# Shaping a nanobody against a bacterial methyltransferase

The target, a bacterial SAM-dependent methyltransferase: MPTSPKVKRQLLHILSHNEIQGTIYELGSGWGTLAFALAQRFPKCRIIAYENSLVPYIYSQIYKLVIKTENLHIKQENFFNAPLSKADVIVCYLSPNIMACLQPKLESELRQGTLVLTNTFALPSWIPQQTVEVEDLYGTKIYIYLNQNKI

The starting binder, a 125-residue nanobody: EVQLVESGGGLVQPGGSLRLSCAASGVTFSPNYMGWFRQAPGKGREFVATHEIKGGSSRTNYADSVKGRFTISRDNAGNSVYLQMNSLRAEDTAVYYCLFFAIYDDEGVTVYTYWGQGTQVTVSS

This is the structural model for those sequences.
Amino acid sequence: MPTSPKVKRQLLHILSHNEIQGTIYELGSGWGTLAFALAQRFPKCRIIAYENSLVPYIYSQIYKLVIKTENLHIKQENFFNAPLSKADVIVCYLSPNIMACLQPKLESELRQGTLVLTNTFALPSWIPQQTVEVEDLYGTKIYIYLNQNKI
Amino acid sequence: EVQLVESGGGLVQPGGSLRLSCAASGVTFSPNYMGWFRQAPGKGREFVATHEIKGGSSRTNYADSVKGRFTISRDNAGNSVYLQMNSLRAEDTAVYYCLFFAIYDDEGVTVYTYWGQGTQVTVSS
Repeated sequence: MPTSPKVKRQLLHILSHNEIQGTIYELGSGWGTLAFALAQRFPKCRIIAYENSLVPYIYSQIYKLVIKTENLHIKQENFFNAPLSKADVIVCYLSPNIMACLQPKLESELRQGTLVLTNTFALPSWIPQQTVEVEDLYGTKIYIYLNQNKI
Repeated sequence: EVQLVESGGGLVQPGGSLRLSCAASGVTFSPNYMGWFRQAPGKGREFVATHEIKGGSSRTNYADSVKGRFTISRDNAGNSVYLQMNSLRAEDTAVYYCLFFAIYDDEGVTVYTYWGQGTQVTVSS
């Protein structure tokens, strides 16, 4: 699902004071609007975007050739099959059912201390460090999590 | 530019003690979350301890594996964080990283996340 322009700006603003030199994963990048923005904003950062749907994937790969984003890597694959252990930041906009399935994968694979930003839908049993309401018509919420306190 | 520098690591015998320090430079914010994480060879990064300020109150949290042995503290200015490690065990051998984390809402919500470069702790007889 595509990220709205207001939500995209808010996500970029949330991260604006960090010089991220690691890896940002976008799970379900769709047409790539957020993935490209992340790649341009954080040129020292590696952006890995997963999109399983063929048409959005092809569109984003063609657009990548035009934009010349060498730090962006778009993969057509199911992100449930991808290792997440190298992520420094996770960004996603996924349905509640998919968020519920994603939570155990994050718990088993993410390094502790990894930042997770979710658009609209929360991880069902994680407590966010902060919830941000976007000033749009829907009052869209962004949930900010720090993966911590796990043994 | 914000930089976090860990110090105080080294080689110690089992049962010994070390005190880790993390000093921040270039900081224009007061972090409301400081923590220590560690990574042993061939393992994932794991949580050790946090010092959190919320609503004017402070709270510390510890991983179960270090409770009662490790103590986190911070200086009055809030730009340095410490980890007192007592009764060290071989399993505590790792690179220790500090984290400064803050969320502010002054021109919209922003997150500040900074990691140190790490300091080696080795517990060996």

The site spans a helix and adjoining loop of the target, including His13, Ile14, His17 and Asn18, and strands bearing Val89, Leu115, Gln129, Ile144 and Leu146. Loop residues such as Asp88, Gln112 and Gln148 complete it. Residues are numbered sequentially along each chain, without an antibody numbering scheme.

All structures and binding effects here come from computation, not experiment. Each trial makes one substitution in the parent sequence, meaning the best design so far, and is compared with it. The starting nanobody cannot be placed reliably on the target.

## 1. Position 99

Valine in place of Leu99, in the binder's CDR3, is predicted to impair binding. Valine is also hydrophobic, but shorter and branched nearer the backbone. Neither version has a dependable binding mode, so contacts cannot explain the difference. Leucine stays.

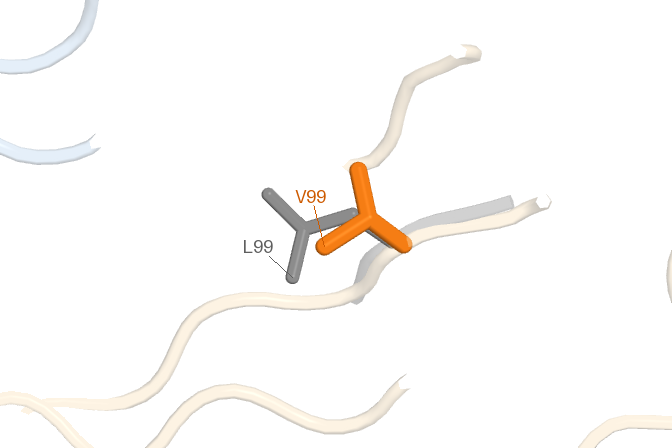
Valine in place of Leu99, with the old binder laid onto the new pose; close-ups show the old side chain in gray, the new in orange and target residues in blue, though none is near enough here. These views use one predicted model apiece and draw its polar contacts as dashes; the text counts only contacts that most of the models share.

## 2. Position 112

Aspartate in place of the binder's CDR3 residue Tyr112 ranks worse. A broad aromatic ring gives way to a small negative charge, but with both placements uncertain, no particular interaction can be blamed. Tyrosine is kept.

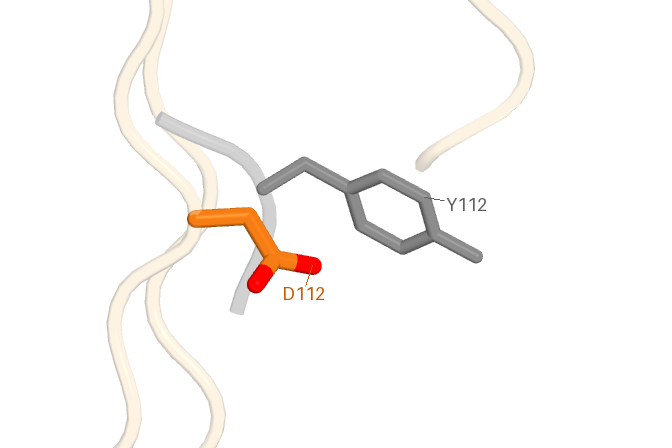
Aspartate in place of Tyr112, with the old binder laid onto the new pose and no target residue close enough to draw.

## 3. Position 112

Leucine in place of the binder's Tyr112 is computed to be unfavorable. The placement is still unresolved, but the result suggests that hydrophobicity alone does not replace tyrosine. The parent sequence is unchanged.

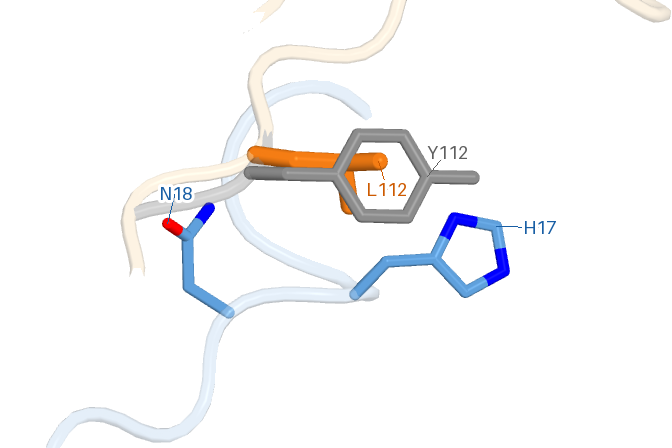
Leucine in place of Tyr112, with target His17 and Asn18.

## 4. Position 110

Valine in place of Thr110, in CDR3, is predicted to improve binding. The nanobody now adopts a credible pose, with Val110 resting against the target's His13 and His17. Valine has nearly threonine's shape, with a methyl replacing the hydroxyl, and that nonpolar surface plausibly suits the histidine rings better. Val110 enters the parent sequence.

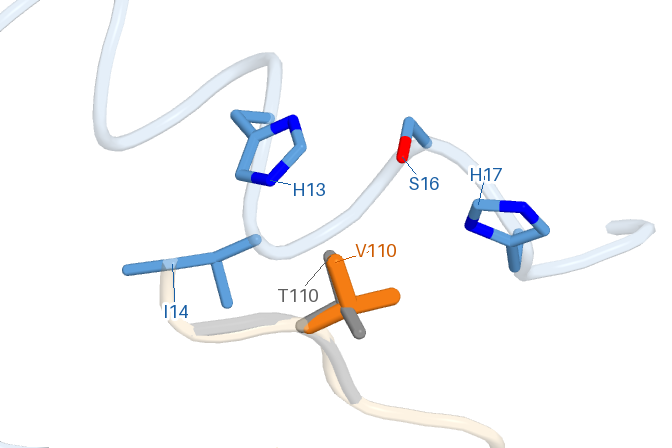
Valine in place of Thr110, with target His13, Ile14, Ser16 and His17.

## 5. Position 110

With leucine in place of Val110, the nanobody is predicted to bind worse. Valine lies against target His13 and His17, whereas the leucine variant has no reliable placement. Taken with threonine, this suggests that the position needs a side chain both compact and nonpolar. Valine remains.

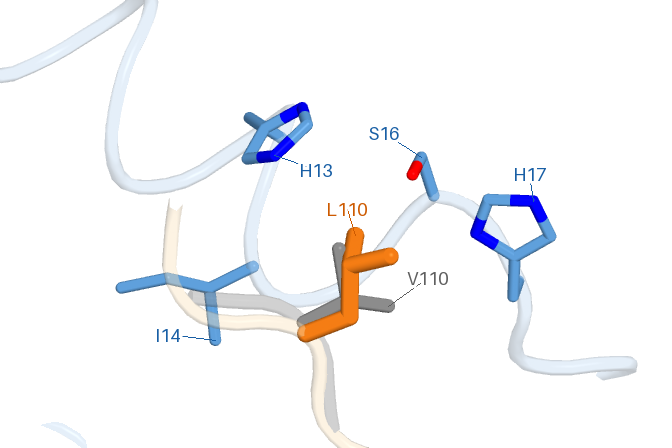
Leucine in place of Val110, with target His13, Ile14, Ser16 and His17.

## 6. Position 112

Leucine in place of Tyr112, now alongside Val110, ranks far worse. In this parent sequence the tyrosine contacts the target's His17, and without it the pose becomes uncertain. A flat ring probably meets the histidine better than a branched aliphatic group does. Tyrosine stays.

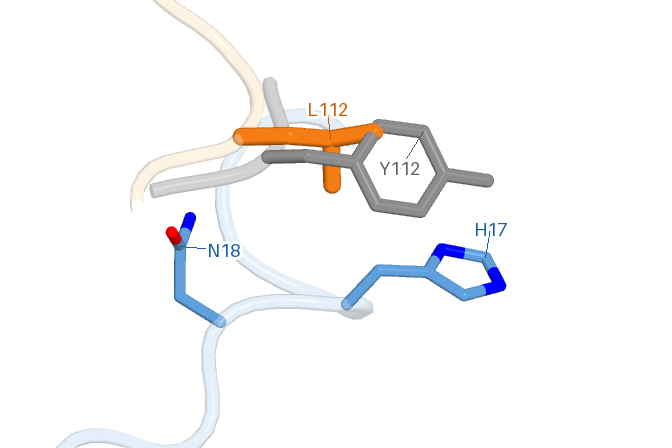
Leucine in place of Tyr112, laid onto the earlier design's pose, with target His17 and Asn18.

## 7. Position 112

Arginine in place of Tyr112 is predicted to impair binding greatly. The parent sequence has tyrosine against target His17; the variant has no trustworthy pose. Acidic, aliphatic and basic replacements have all ranked lower, which points toward a preference for the aromatic ring, although no other aromatic is tested. Tyr112 is retained.

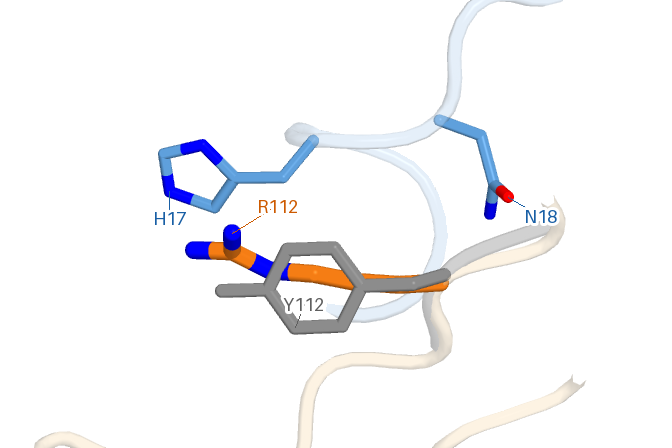
Arginine in place of Tyr112, with target His17 and Asn18.

## 8. Position 108

Aspartate in place of Gly108, in CDR3, is computed to be unfavorable. Glycine only grazes the target's His13, yet replacing it leaves the placement in doubt. So light a contact explains little; the loop may need glycine's backbone freedom, or lack room for a charged side chain. Glycine stays.

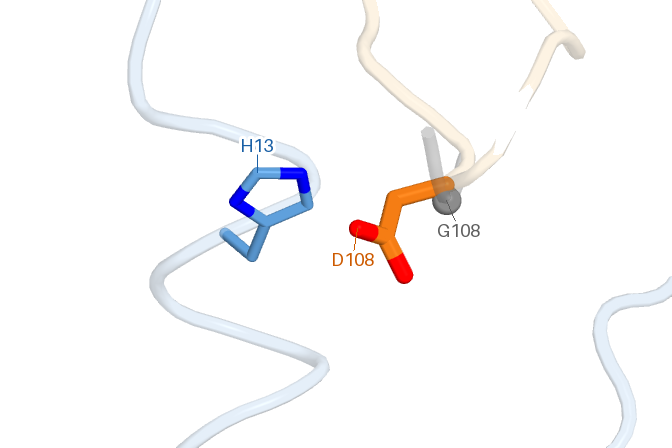
Aspartate in place of Gly108, with target His13.

## 9. Position 107

Threonine in place of the neighboring Glu107 ranks worse. Glutamate hydrogen-bonds to target His13 through its backbone, and the variant cannot be positioned with confidence. Threonine has the same backbone groups, so any effect on that bond is probably indirect, perhaps through loop shape. Glutamate is kept.

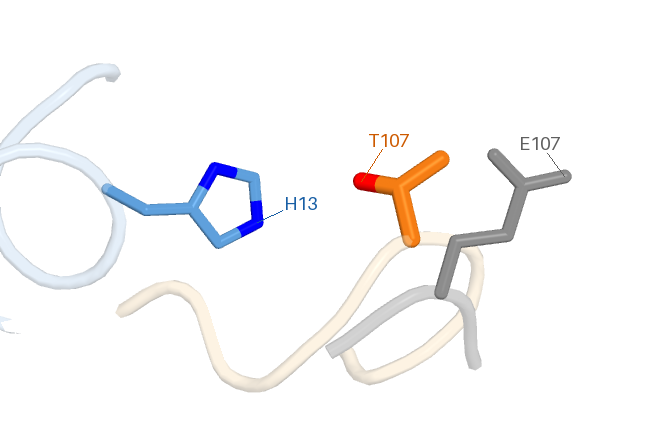
Threonine in place of Glu107, with target His13.

## 10. Position 33

Isoleucine in place of Tyr33, in CDR1, is predicted to improve binding. Tyrosine lies against the target's Leu146 and Gln148 and hydrogen-bonds to the latter, while isoleucine merely brushes these two and Gln129. The binder's Leu99 also loses its contact with target Leu146. These losses do not explain the gain, and they show that fuller contact need not mean a better ranking. Ile33 is carried forward.

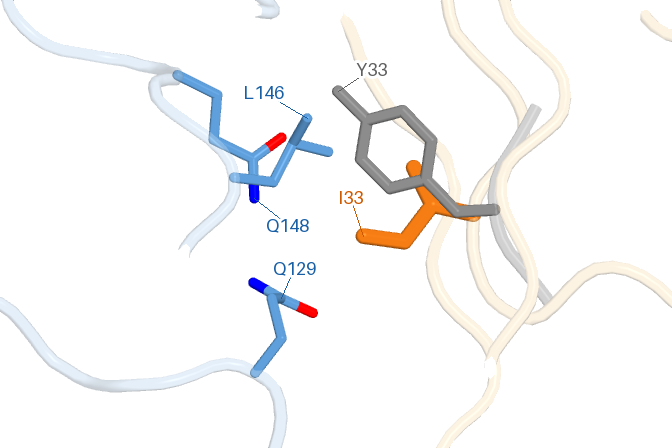
Isoleucine in place of Tyr33, with target Gln129, Leu146 and Gln148.

## 11. Position 50

With histidine in place of Thr50, in CDR2, the design is predicted to bind much worse. Threonine makes only glancing contact with the target's Gln148, and the histidine variant has no dependable pose. A rigid ring may be too bulky here. Threonine remains.

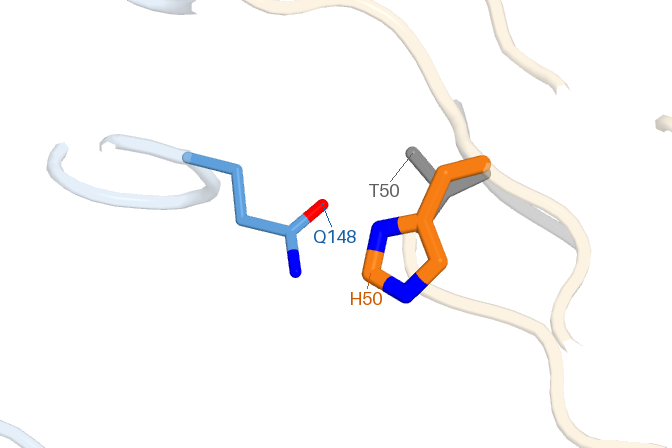
Histidine in place of Thr50, laid onto the earlier design's pose, with target Gln148.

## 12. Position 113

Tryptophan in place of Thr113, in CDR3, is computed to be strongly favorable. Threonine offers only a backbone hydrogen bond to the target's Asn18. Tryptophan keeps it, settles against target Asp88, Val89 and Leu115, and hydrogen-bonds to the backbone of target Gly113. The binder's Leu99 also regains contact with target Leu146.

The indole probably suits this patch because it combines a broad nonpolar face with an NH donor. Trp113 joins the parent sequence.

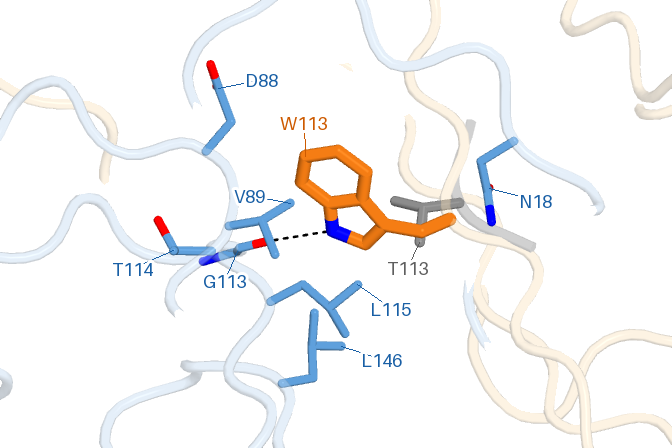
Tryptophan in place of Thr113, with target residues including Asn18, Asp88, Val89, Gly113 and Leu115.

## 13. Position 101

Threonine in place of Phe101, in CDR3, ranks far worse. Phenylalanine covers the target's Gln129 and Leu146, and its removal leaves the binding mode uncertain. A small, polar side chain presumably cannot cover that strand surface. Phenylalanine stays.

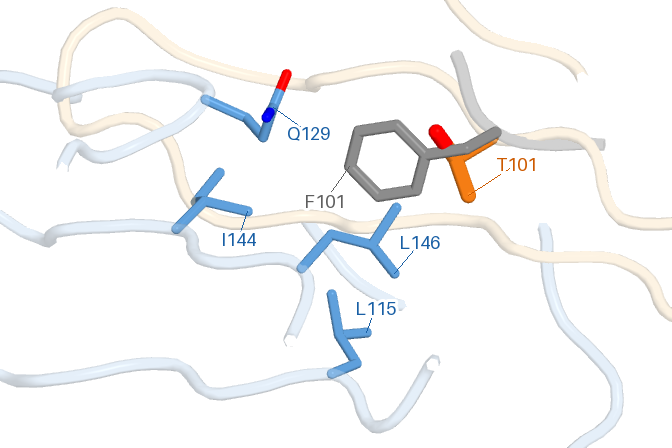
Threonine in place of Phe101, laid onto the earlier design's pose, with target Leu115, Gln129, Ile144 and Leu146.

## 14. Position 113

Leucine in place of Trp113 brings a large predicted loss in binding. The backbone bond to target Asn18 survives, but the contacts with target Asp88, Val89 and Leu115 disappear, as does the bond to target Gly113. The binder's Leu99 again parts from target Leu146. Leucine thus does no more at the interface than threonine, suggesting that tryptophan's reach and donor group matter beyond simple hydrophobicity. Tryptophan is retained.

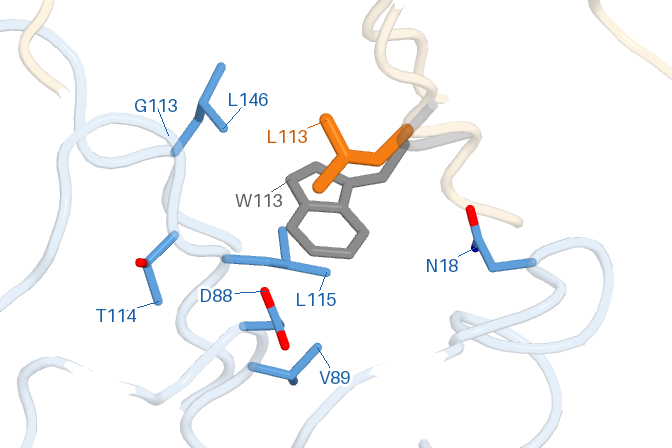
Leucine in place of Trp113, with target residues including Asn18, Asp88, Val89, Gly113 and Leu115.

## 15. Position 50

Tyrosine in place of Thr50 is predicted to impair binding severely. In the current parent sequence, threonine hydrogen-bonds to the target's Gln148; with tyrosine, no convincing pose emerges. Both histidine and tyrosine can form hydrogen bonds, so their size or shape is the likelier problem. Threonine is kept.

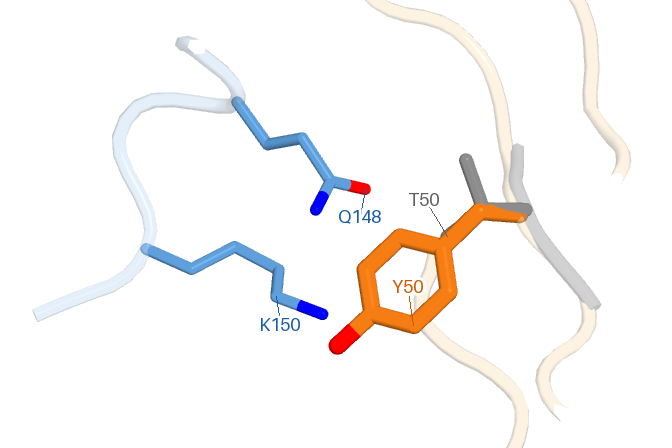
Tyrosine in place of Thr50, with target Gln148 and Lys150.

## The resulting design

The best design carries Ile33, Val110 and Trp113. It ranks far better than the start, and its interface is predicted with confidence.

Its sequence: EVQLVESGGGLVQPGGSLRLSCAASGVTFSPNIMGWFRQAPGKGREFVATHEIKGGSSRTNYADSVKGRFTISRDNAGNSVYLQMNSLRAEDTAVYYCLFFAIYDDEGVVVYWYWGQGTQVTVSS

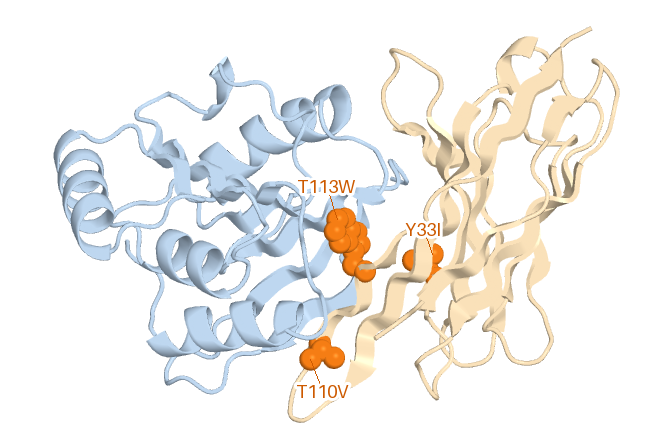
The whole final complex, with the target in pale blue, the binder in pale orange and side chains that differ from the start as orange spheres.

## What this target wants from a binder

The predictions favor an interface carried mainly by CDR3. Against the target's His13 and His17, they favor compact, nonpolar valine at binder position 110 and aromatic tyrosine at 112, with Glu107 and Gly108 preserved. Binder position 113 does best with tryptophan, which reaches target Val89 and Leu115 and bonds to the Gly113 backbone. Target Leu146 suits the binder's hydrophobic Leu99 and Phe101. Beside target Gln148, small, polar threonine is preferred at binder position 50, and isoleucine over tyrosine at 33, for reasons the contacts leave open.

Other modelled contacts remain untested. The binder's Val111 pairs its backbone with target Ile14, and framework residues Phe37, Arg45 and Phe47 meet target Gln112. The binder's Arg45 and Arg59 also sit near like charges on target Arg111 and Lys150, respectively.

In the binder, the predictions argue against rings at position 50, a longer or polar side chain at 110, shortening Leu99, and giving up the aromatics at 101, 112 or 113.